# Reshaping a minibinder against YcgR

The target was the flagellar brake protein YcgR from Nitrosomonadales, possibly just one domain of it: MARPDNLLFRSHIEIARIMQVLAQEKCKVTAEIKNGHPFASFMISADLAADRFAISYSPHKTINTMVLSSPEVEFTATDRQDLNFTFTGTAPEEIQISGEPAIQFAMPKSLLIHNRREHPRIPVPAELSLRCVADEGGFIPFESHITDISHDGLGCLIYDMDINLDDGALLHGCRIMVPGGDAIVADMELRHVTTVQQPDGTLAHRAGFRFVEKPADLAKAIGLFIQDLDKSPKAP

The starting binder was a three-helix protein of 73 residues: NSPYFAFFDMVIFIYMLLFNSDDSGDILAKLAIRIIKYAIKKAEEFIKEVDDPKLKKEFEENREELKELLKSL

Predicted complex (target, then binder):
Amino acid sequence: MARPDNLLFRSHIEIARIMQVLAQEKCKVTAEIKNGHPFASFMISADLAADRFAISYSPHKTINTMVLSSPEVEFTATDRQDLNFTFTGTAPEEIQISGEPAIQFAMPKSLLIHNRREHPRIPVPAELSLRCVADEGGFIPFESHITDISHDGLGCLIYDMDINLDDGALLHGCRIMVPGGDAIVADMELRHVTTVQQPDGTLAHRAGFRFVEKPADLAKAIGLFIQDLDKSPKAP
Amino acid sequence: NSPYFAFFDMVIFIYMLLFNSDDSGDILAKLAIRIIKYAIKKAEEFIKEVDDPKLKKEFEENREELKELLKSL
């Protein structure tokens, strides 16, 4: 099955949450006005309750005037993973945010994501606890908290600083765990590890693992069996 | 409401996994299927808990969309 070029969101709440992440990251946006040149700005805020998002005020007065008089402005935001998000801003209004001028728009009615990389790293939402339980090559497994995942591997945090991790280590039978769900079994190779300080001052290992190829028959058999057990319909 | 936003963040993540999946047998698709099942259970919990009729309808619609999505995989 071919991978689609675009992903379209139409849900009001989902669009607002995506926009809030773009604002939290202060993502750069390129804006296009009908019959105008593109200009750069930044995401400042997105508010579901107000049904609005805001970009930074341009230092070029003419640009701000043109934006405020435009019925539609087309935006392209780029996140830290080089994913492009396109959406339309309408009903522009000049406002003050924390004493600084900004331009506010109605929340977009749709949001389109473009995949520019073949295998992008997808951040795991903070409140979704994805864990990987790994065998460190001894008899004591260790637990990691997955921060991002791609087709090729995953990034994680390991809070047990007593775990000794060697570059190139091959970990067999690691279990990727969803809350309340069945595990996915994968072999992984340690590609890099660094020590990072968390906001509370504690240390953690930040590790990157690459998936090692497995026979497709084994992985398929495990996945299909689990799916069949969970497909029972729920009738009211 | 932080727990309710967590649900919608999870739905976005599901779609991001499937958007980036090469086929139904790859690890992203397998992970998405498991998260869909978890999300359906969470939606059913929130439907019982939520008093706001607009938000309750959002969870009901997402539960049905997630069930349809799961069937297609």
């Amino acid at each position: 099955m071919a991978r689609p070029d675009n992903l379209l969101f139409r849900s009001h709440i989902e669009i607002a949450r995506i926009m809030q992440v773009l604002a939290q990251e202060k993502c750069k946006v390129t804006a296009e006005i009908k019959n105008g040149h593109p200009f750069a700005s930044f995401m400042i805020s997105a508010d579901l309750a107000a049904d609005r998002f805001a970009i930074s005020y341009s230092p070029h007065k003419t640009i701000n005037t043109m934006v405020l008089s435009s019925p539609e402005v087309e935006f392209t935001a780029t996140d830290r993973q080089d994913l492009n998000f396109t959406f339309t801003g309408t009903a522009p209004e000049e406002i003050q945010i924390s004493g600084e001028p900004a331009i506010q728009f109605a929340m977009p009615k749709s949001l389109l994501i473009h995949n520019r990389r073949e295998h992008p790293r997808i951040p795991v939402p903070a409140e979704l606890s994805l864990r990987c339980v790994a065998d460190e090559g001894g008899f004591i497994p260790f637990e990691s908290h997955i921060t991002d995942i791609s087709h090729d591997g995953l990034g994680c945090l390991i809070y047990d600083m007593d775990i000794n991790l060697d570059d190139g280590a091959l970990l067999h039978g690691c279990r990727i765990m969803v809350p309340g769900g069945d595990a996915i079994v994968a072999d992984m190779e340690l590609r890099h590890v660094t020590t990072v300080q968390q906001p509370d001052g504690t240390l953690a290992h930040r590790a990157g693992f690459r998936f090692v190829e497995k026979p497709a028959d084994l992985a398929k058999a495990i996945g299909l069996f689990i799916q069949d057990l969970d497909k029972s319909p729920k009738a009211p | 409401n932080s727990p309710y936003f967590a649900f919608f963040d999870m739905v976005i993540f599901i779609y991001m996994l499937l958007f980036n999946s090469d086929d139904s047998g790859d690890i992203l698709a397998k992970l998405a299927i498991r998260i869909i099942k978890y999300a359906i259970k969470k939606a059913e919990e929130f439907i019982k808990e939520v008093d706001d009729p607009k938000l309750k309808k959002e969870f009901e619609e997402n539960r049905e969309e997630l069930k349809e999505l799961l069937k297609s995989l």

The binder's first helix lay across the target's L7, F9, E14, R17 and the stretch from I122 to L128. Its second helix covered a largely hydrophobic patch including the target's L130, I149, V178 and I184.

Nothing here was measured: the structures were computed, and every effect on binding was a judgment drawn from how a predicted interface scored. Each trial made two changes to the best binder so far, called the parent.

## 1. Positions 5 and 31

With F to Q at position 5 and L to S at position 31, the binder was predicted to fall far short of the parent. F5 had rested against the target's R17 and L48, and L31 against its L130, I149 and I184. The variant could not be placed reliably, perhaps because polar side chains replaced hydrophobic ones on both helices.

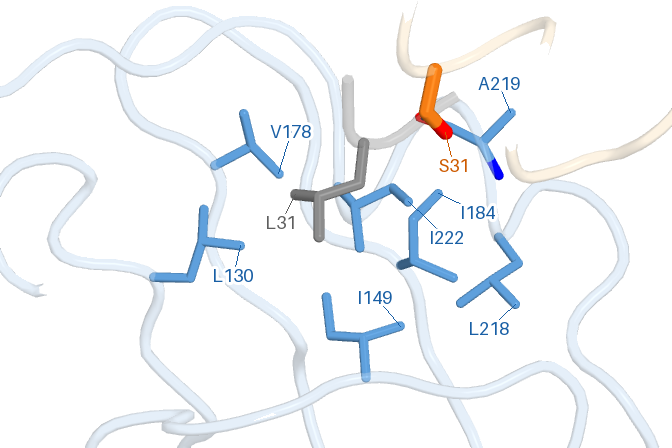
L to S at position 31 near the target's L130, I149 and I184, with the old side chain gray, the new one orange and target residues blue. Here and below, any dashes link polar atoms that lie close in one sampled model; only those that persist from model to model count as bonds in the text.

## 2. Positions 9 and 11

Changing D to V at position 9 and V to R at position 11 weakened predicted binding. Valine kept D9's contact with the target's P125 but could not form its salt bridge to R17, a plausible cost. V11 had only grazed the target's E14, and arginine found no lasting partner.

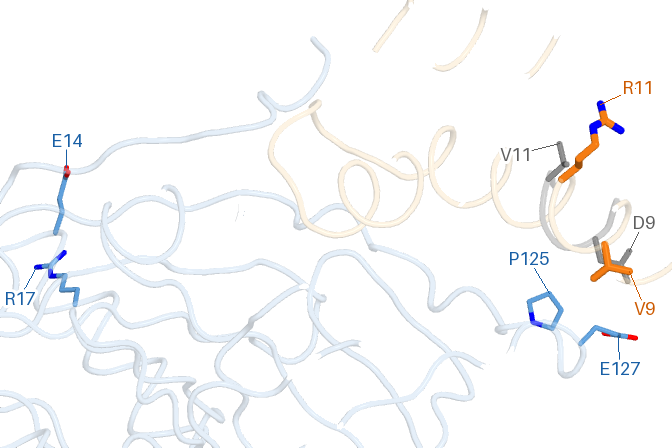
D to V at position 9 and V to R at position 11, near the target's E14, R17 and P125.

## 3. Positions 20 and 27

The binder took N to A at position 20 and I to V at position 27, and its predicted affinity fell sharply. Alanine lost N20's hydrogen bond to the target's N115 and its contacts with P120 and I122. The binder docked differently, and position 27 left the target's I176, I184 and F211 for L7 and I113.

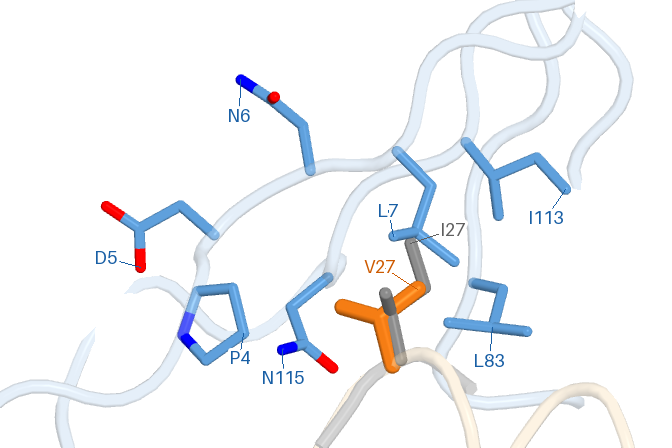
I to V at position 27 near the target's L7 and I113, with the old binder laid onto the new pose.

## 4. Positions 12 and 13

With I to M at position 12 and F to Y at position 13, the binder was expected to perform far worse than the parent. The pose shifted, moving position 12 from the target's F9, E14 and I18 to I63. Tyrosine lost F13's contacts with the target's P123, L130 and I149; its hydroxyl may have suited that nonpolar pocket poorly.

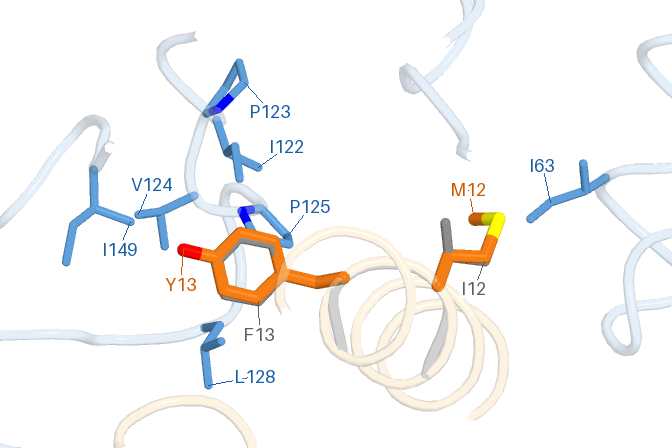
I to M at position 12 and F to Y at position 13 near the target's I63, I122 and L128, with the old binder laid onto the new pose.

## 5. Positions 13 and 16

Changing F to L at position 13 and M to W at position 16 greatly weakened modelled binding. Leucine only skimmed the pocket F13 had filled. Where M16 had made light contacts, tryptophan pressed against the target's L83, F85, I113 and I122. Its bulk may have hindered the neighboring leucine's fit.

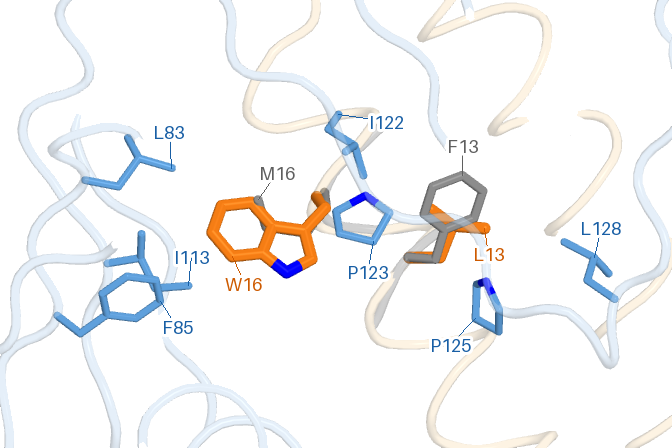
F to L at position 13 and M to W at position 16, near the target's L83, F85 and I122.

## 6. Positions 12 and 27

The binder received I to V at position 12 and I to L at position 27, and its predicted affinity held roughly steady. V12 still met the target's F9, E14 and I18, and L27 its I176, I184 and F211. Similar aliphatic side chains apparently did the same work, and the parent was retained.

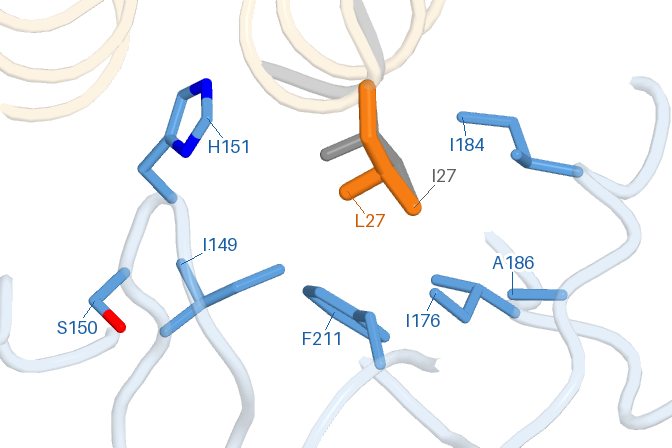
I to L at position 27, near the target's I176, I184 and F211.

## 7. Positions 5 and 12

With F to L at position 5 and I to M at position 12, the binder underperformed the parent in the prediction. The pose shifted, and both positions lost their hold on the target. Both trials with M12 had displaced the binder, suggesting that a long, flexible side chain fitted poorly beside the target's F9 and I18.

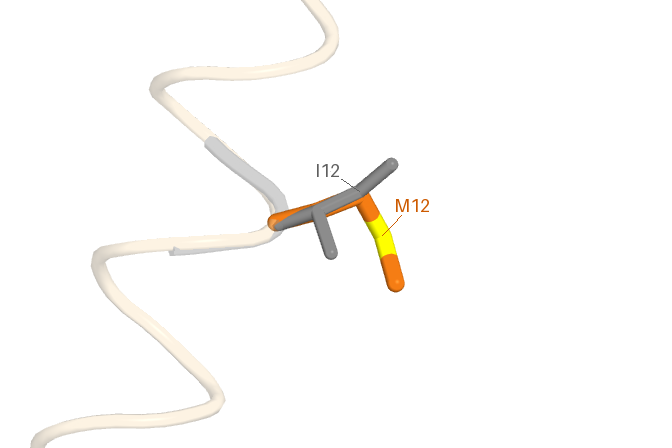
I to M at position 12, with the old binder laid onto the new pose and no target residue close enough to draw.

## 8. Positions 38 and 41

Changing Y to L at position 38 and K to S at position 41 weakened computed binding. The binder adopted another pose, with position 38 leaving the target's L128, V178 and P179 for V21 and E25. K41's faint contact with the target's G180 also vanished. The broad tyrosine ring may have helped seat the second helix.

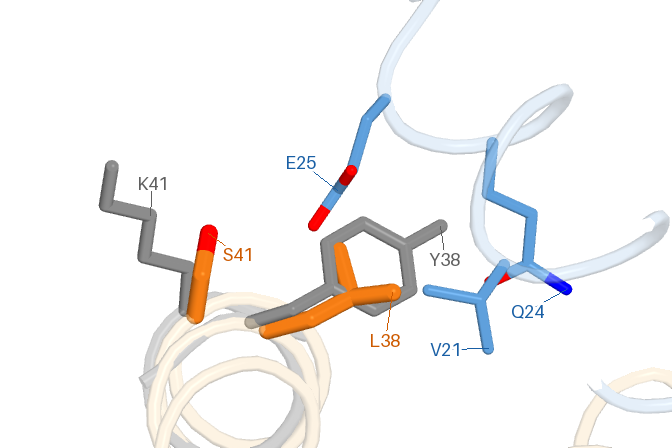
Y to L at position 38 and K to S at position 41 near the target's V21 and E25, with the old binder laid onto the new pose.

## 9. Positions 31 and 35

The binder took L to I at position 31 and I to L at position 35, and its predicted affinity rose. Both positions gave up the target's L130. Position 31 traded the target's I149 for V178 and kept I184, while L35 kept L128 and V178. The contacts did not explain the gain, though altered branching may have improved the fit. This design became the parent.

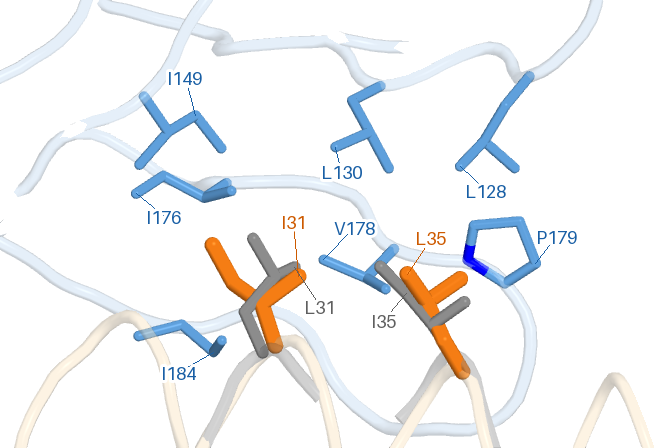
L to I at position 31 and I to L at position 35, near the target's L128, V178 and I184.

## 10. Positions 12 and 17

With I to V at position 12 and L to A at position 17, the binder was predicted to trail the parent badly. V12 kept the same target partners, while alanine lost L17's light touch on the target's I122. Since V12 had been tolerated in trial 6, the likelier cause was the hydrophobic bulk removed at position 17.

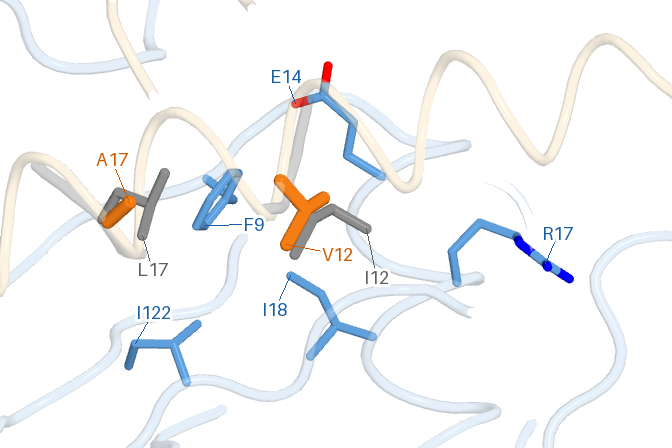
I to V at position 12 and L to A at position 17, near the target's F9, I18 and I122.

## 11. Positions 5 and 13

Changing F to L at position 5 and F to M at position 13 improved predicted binding. L5 kept the target's R17 but lost L48, and M13 retained only V124 and P125 from the ring's wider pocket. Meanwhile, the binder's L17 settled against the target's I122 and I149, and its I31 reached I149. Flexible methionine may have let these neighbors sit closer. Both changes passed into the new parent.

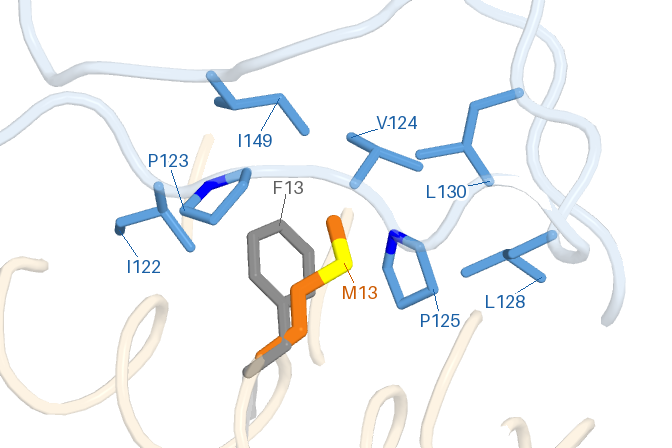
F to M at position 13, near the target's I122, V124, P125 and I149.

## 12. Positions 22 and 23

The binder received D to H at position 22 and D to A at position 23, and its expected affinity dropped steeply. D22 had hydrogen-bonded to the target's H151, and D23 had lain against its A219, K220 and I222. Neither replacement held a contact, and the pose shifted, suggesting that this acidic loop helped position the binder.

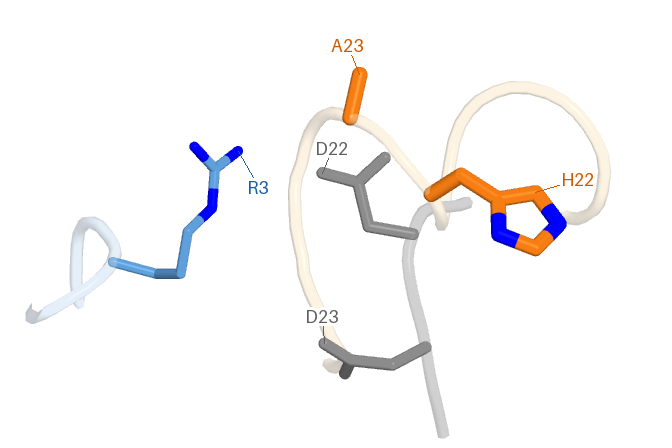
D to H at position 22 and D to A at position 23 near the target's R3, with the old binder laid onto the new pose.

## 13. Positions 30 and 34

With K to Q at position 30 and R to G at position 34, the binder roughly matched the parent in the prediction. Q30 kept the contact with the target's I184. Glycine lost R34's hydrogen bond to the target's D182 backbone and only brushed V178, G180 and G181. Those arginine contacts seemed dispensable in this pairing, but neither change was kept.

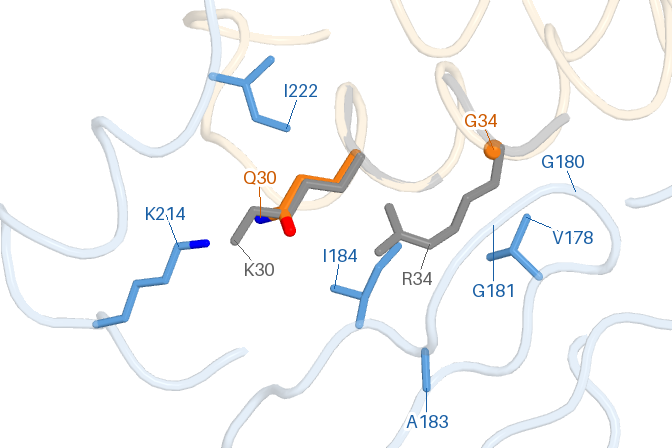
K to Q at position 30 and R to G at position 34, near the target's V178, G181 and I184.

## 14. Positions 18 and 37

Changing L to I at position 18 and K to M at position 37 weakened modelled binding severely. Position 18, previously without a regular partner, reached the target's M1, while position 37 still just grazed its G180. These contacts left the loss unexplained.

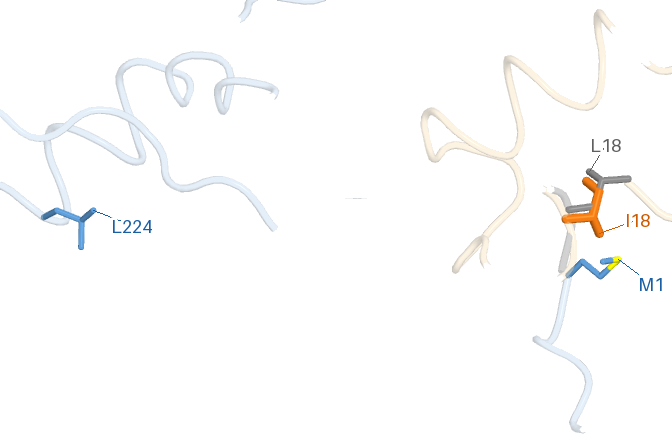
L to I at position 18, near the target's M1 and L224.

## 15. Positions 1 and 19

The binder took N to R at position 1 and F to Q at position 19, and its computed affinity fell. Position 1 remained marginal, near the target's E127. Q19 kept F19's backbone hydrogen bond to the target's R3 and its contacts with N6 and L7, but lost P4, D5, H114 and N115. The flat ring probably covered this surface better.

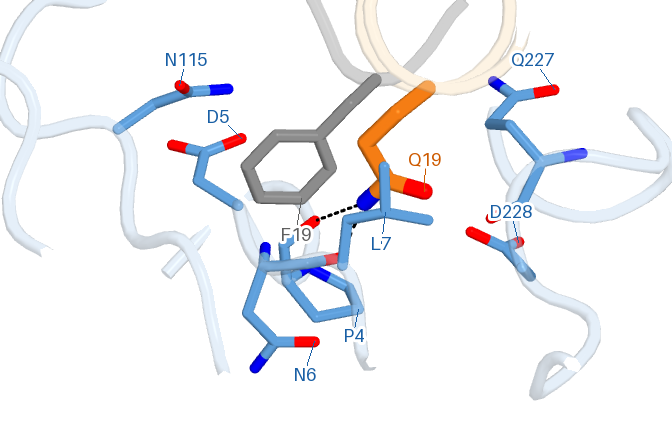
F to Q at position 19, near the target's P4, N6, L7 and N115.

## 16. Positions 23 and 69

With D to E at position 23 and L to F at position 69, the binder was predicted to do far worse than the parent. E23 lost the target's A219, K220 and I222, and F69 lost L69's slight contact with its L229. Glutamate kept the charge yet lost the site, as alanine had, hinting that aspartate's length mattered too.

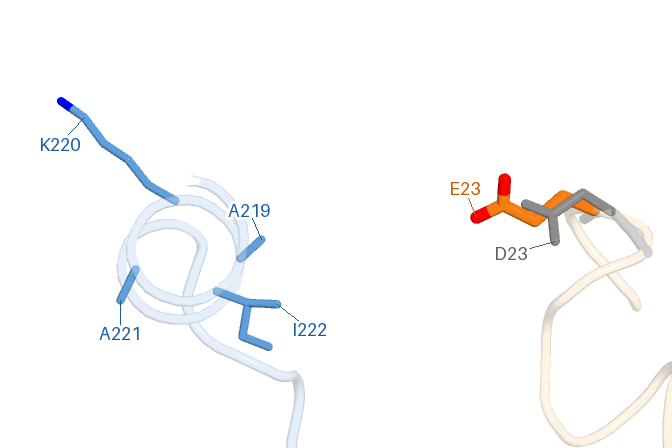
D to E at position 23, near the target's A219, K220 and I222.

## What the predictions favored

The best design came from trial 11: NSPYLAFFDMVIMIYMLLFNSDDSGDILAKIAIRLIKYAIKKAEEFIKEVDDPKLKKEFEENREELKELLKSL

It carried F to L at position 5, F to M at position 13, L to I at position 31 and I to L at position 35. It was predicted to bind far better than the starting binder, with a confidently modelled interface.

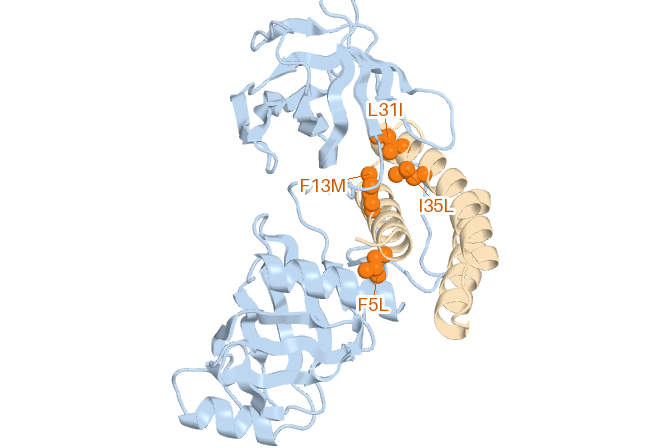
The whole final complex, with the target pale blue, the binder pale orange and side chains that differ from the start as orange spheres.

Because changes came in pairs, preferences at single positions remained inferences. The predictions favored a well-fitted hydrophobic center: binder M13 and L17 along the target's I122 to P125, and I31 and L35 over its I149, V178, I184 and L128. Leucine served at binder position 5, isoleucine or valine at 12, and isoleucine or leucine at 27.

At the edges, they favored keeping the binder's aromatic F19 and Y38, along with N20 beside the target's I122, D9 paired with its R17, D22 bonded to its H151, and D23 beside its K220.

Designs fared worse in the predictions with polar residues at binder positions 5 and 31, methionine at 12, tyrosine at 13, leucine at 13 alongside tryptophan at 16, alanine at 17, or replacements in the acidic loop. Even conservative changes could accompany large losses, so fit appeared to matter more than the sheer extent of contact.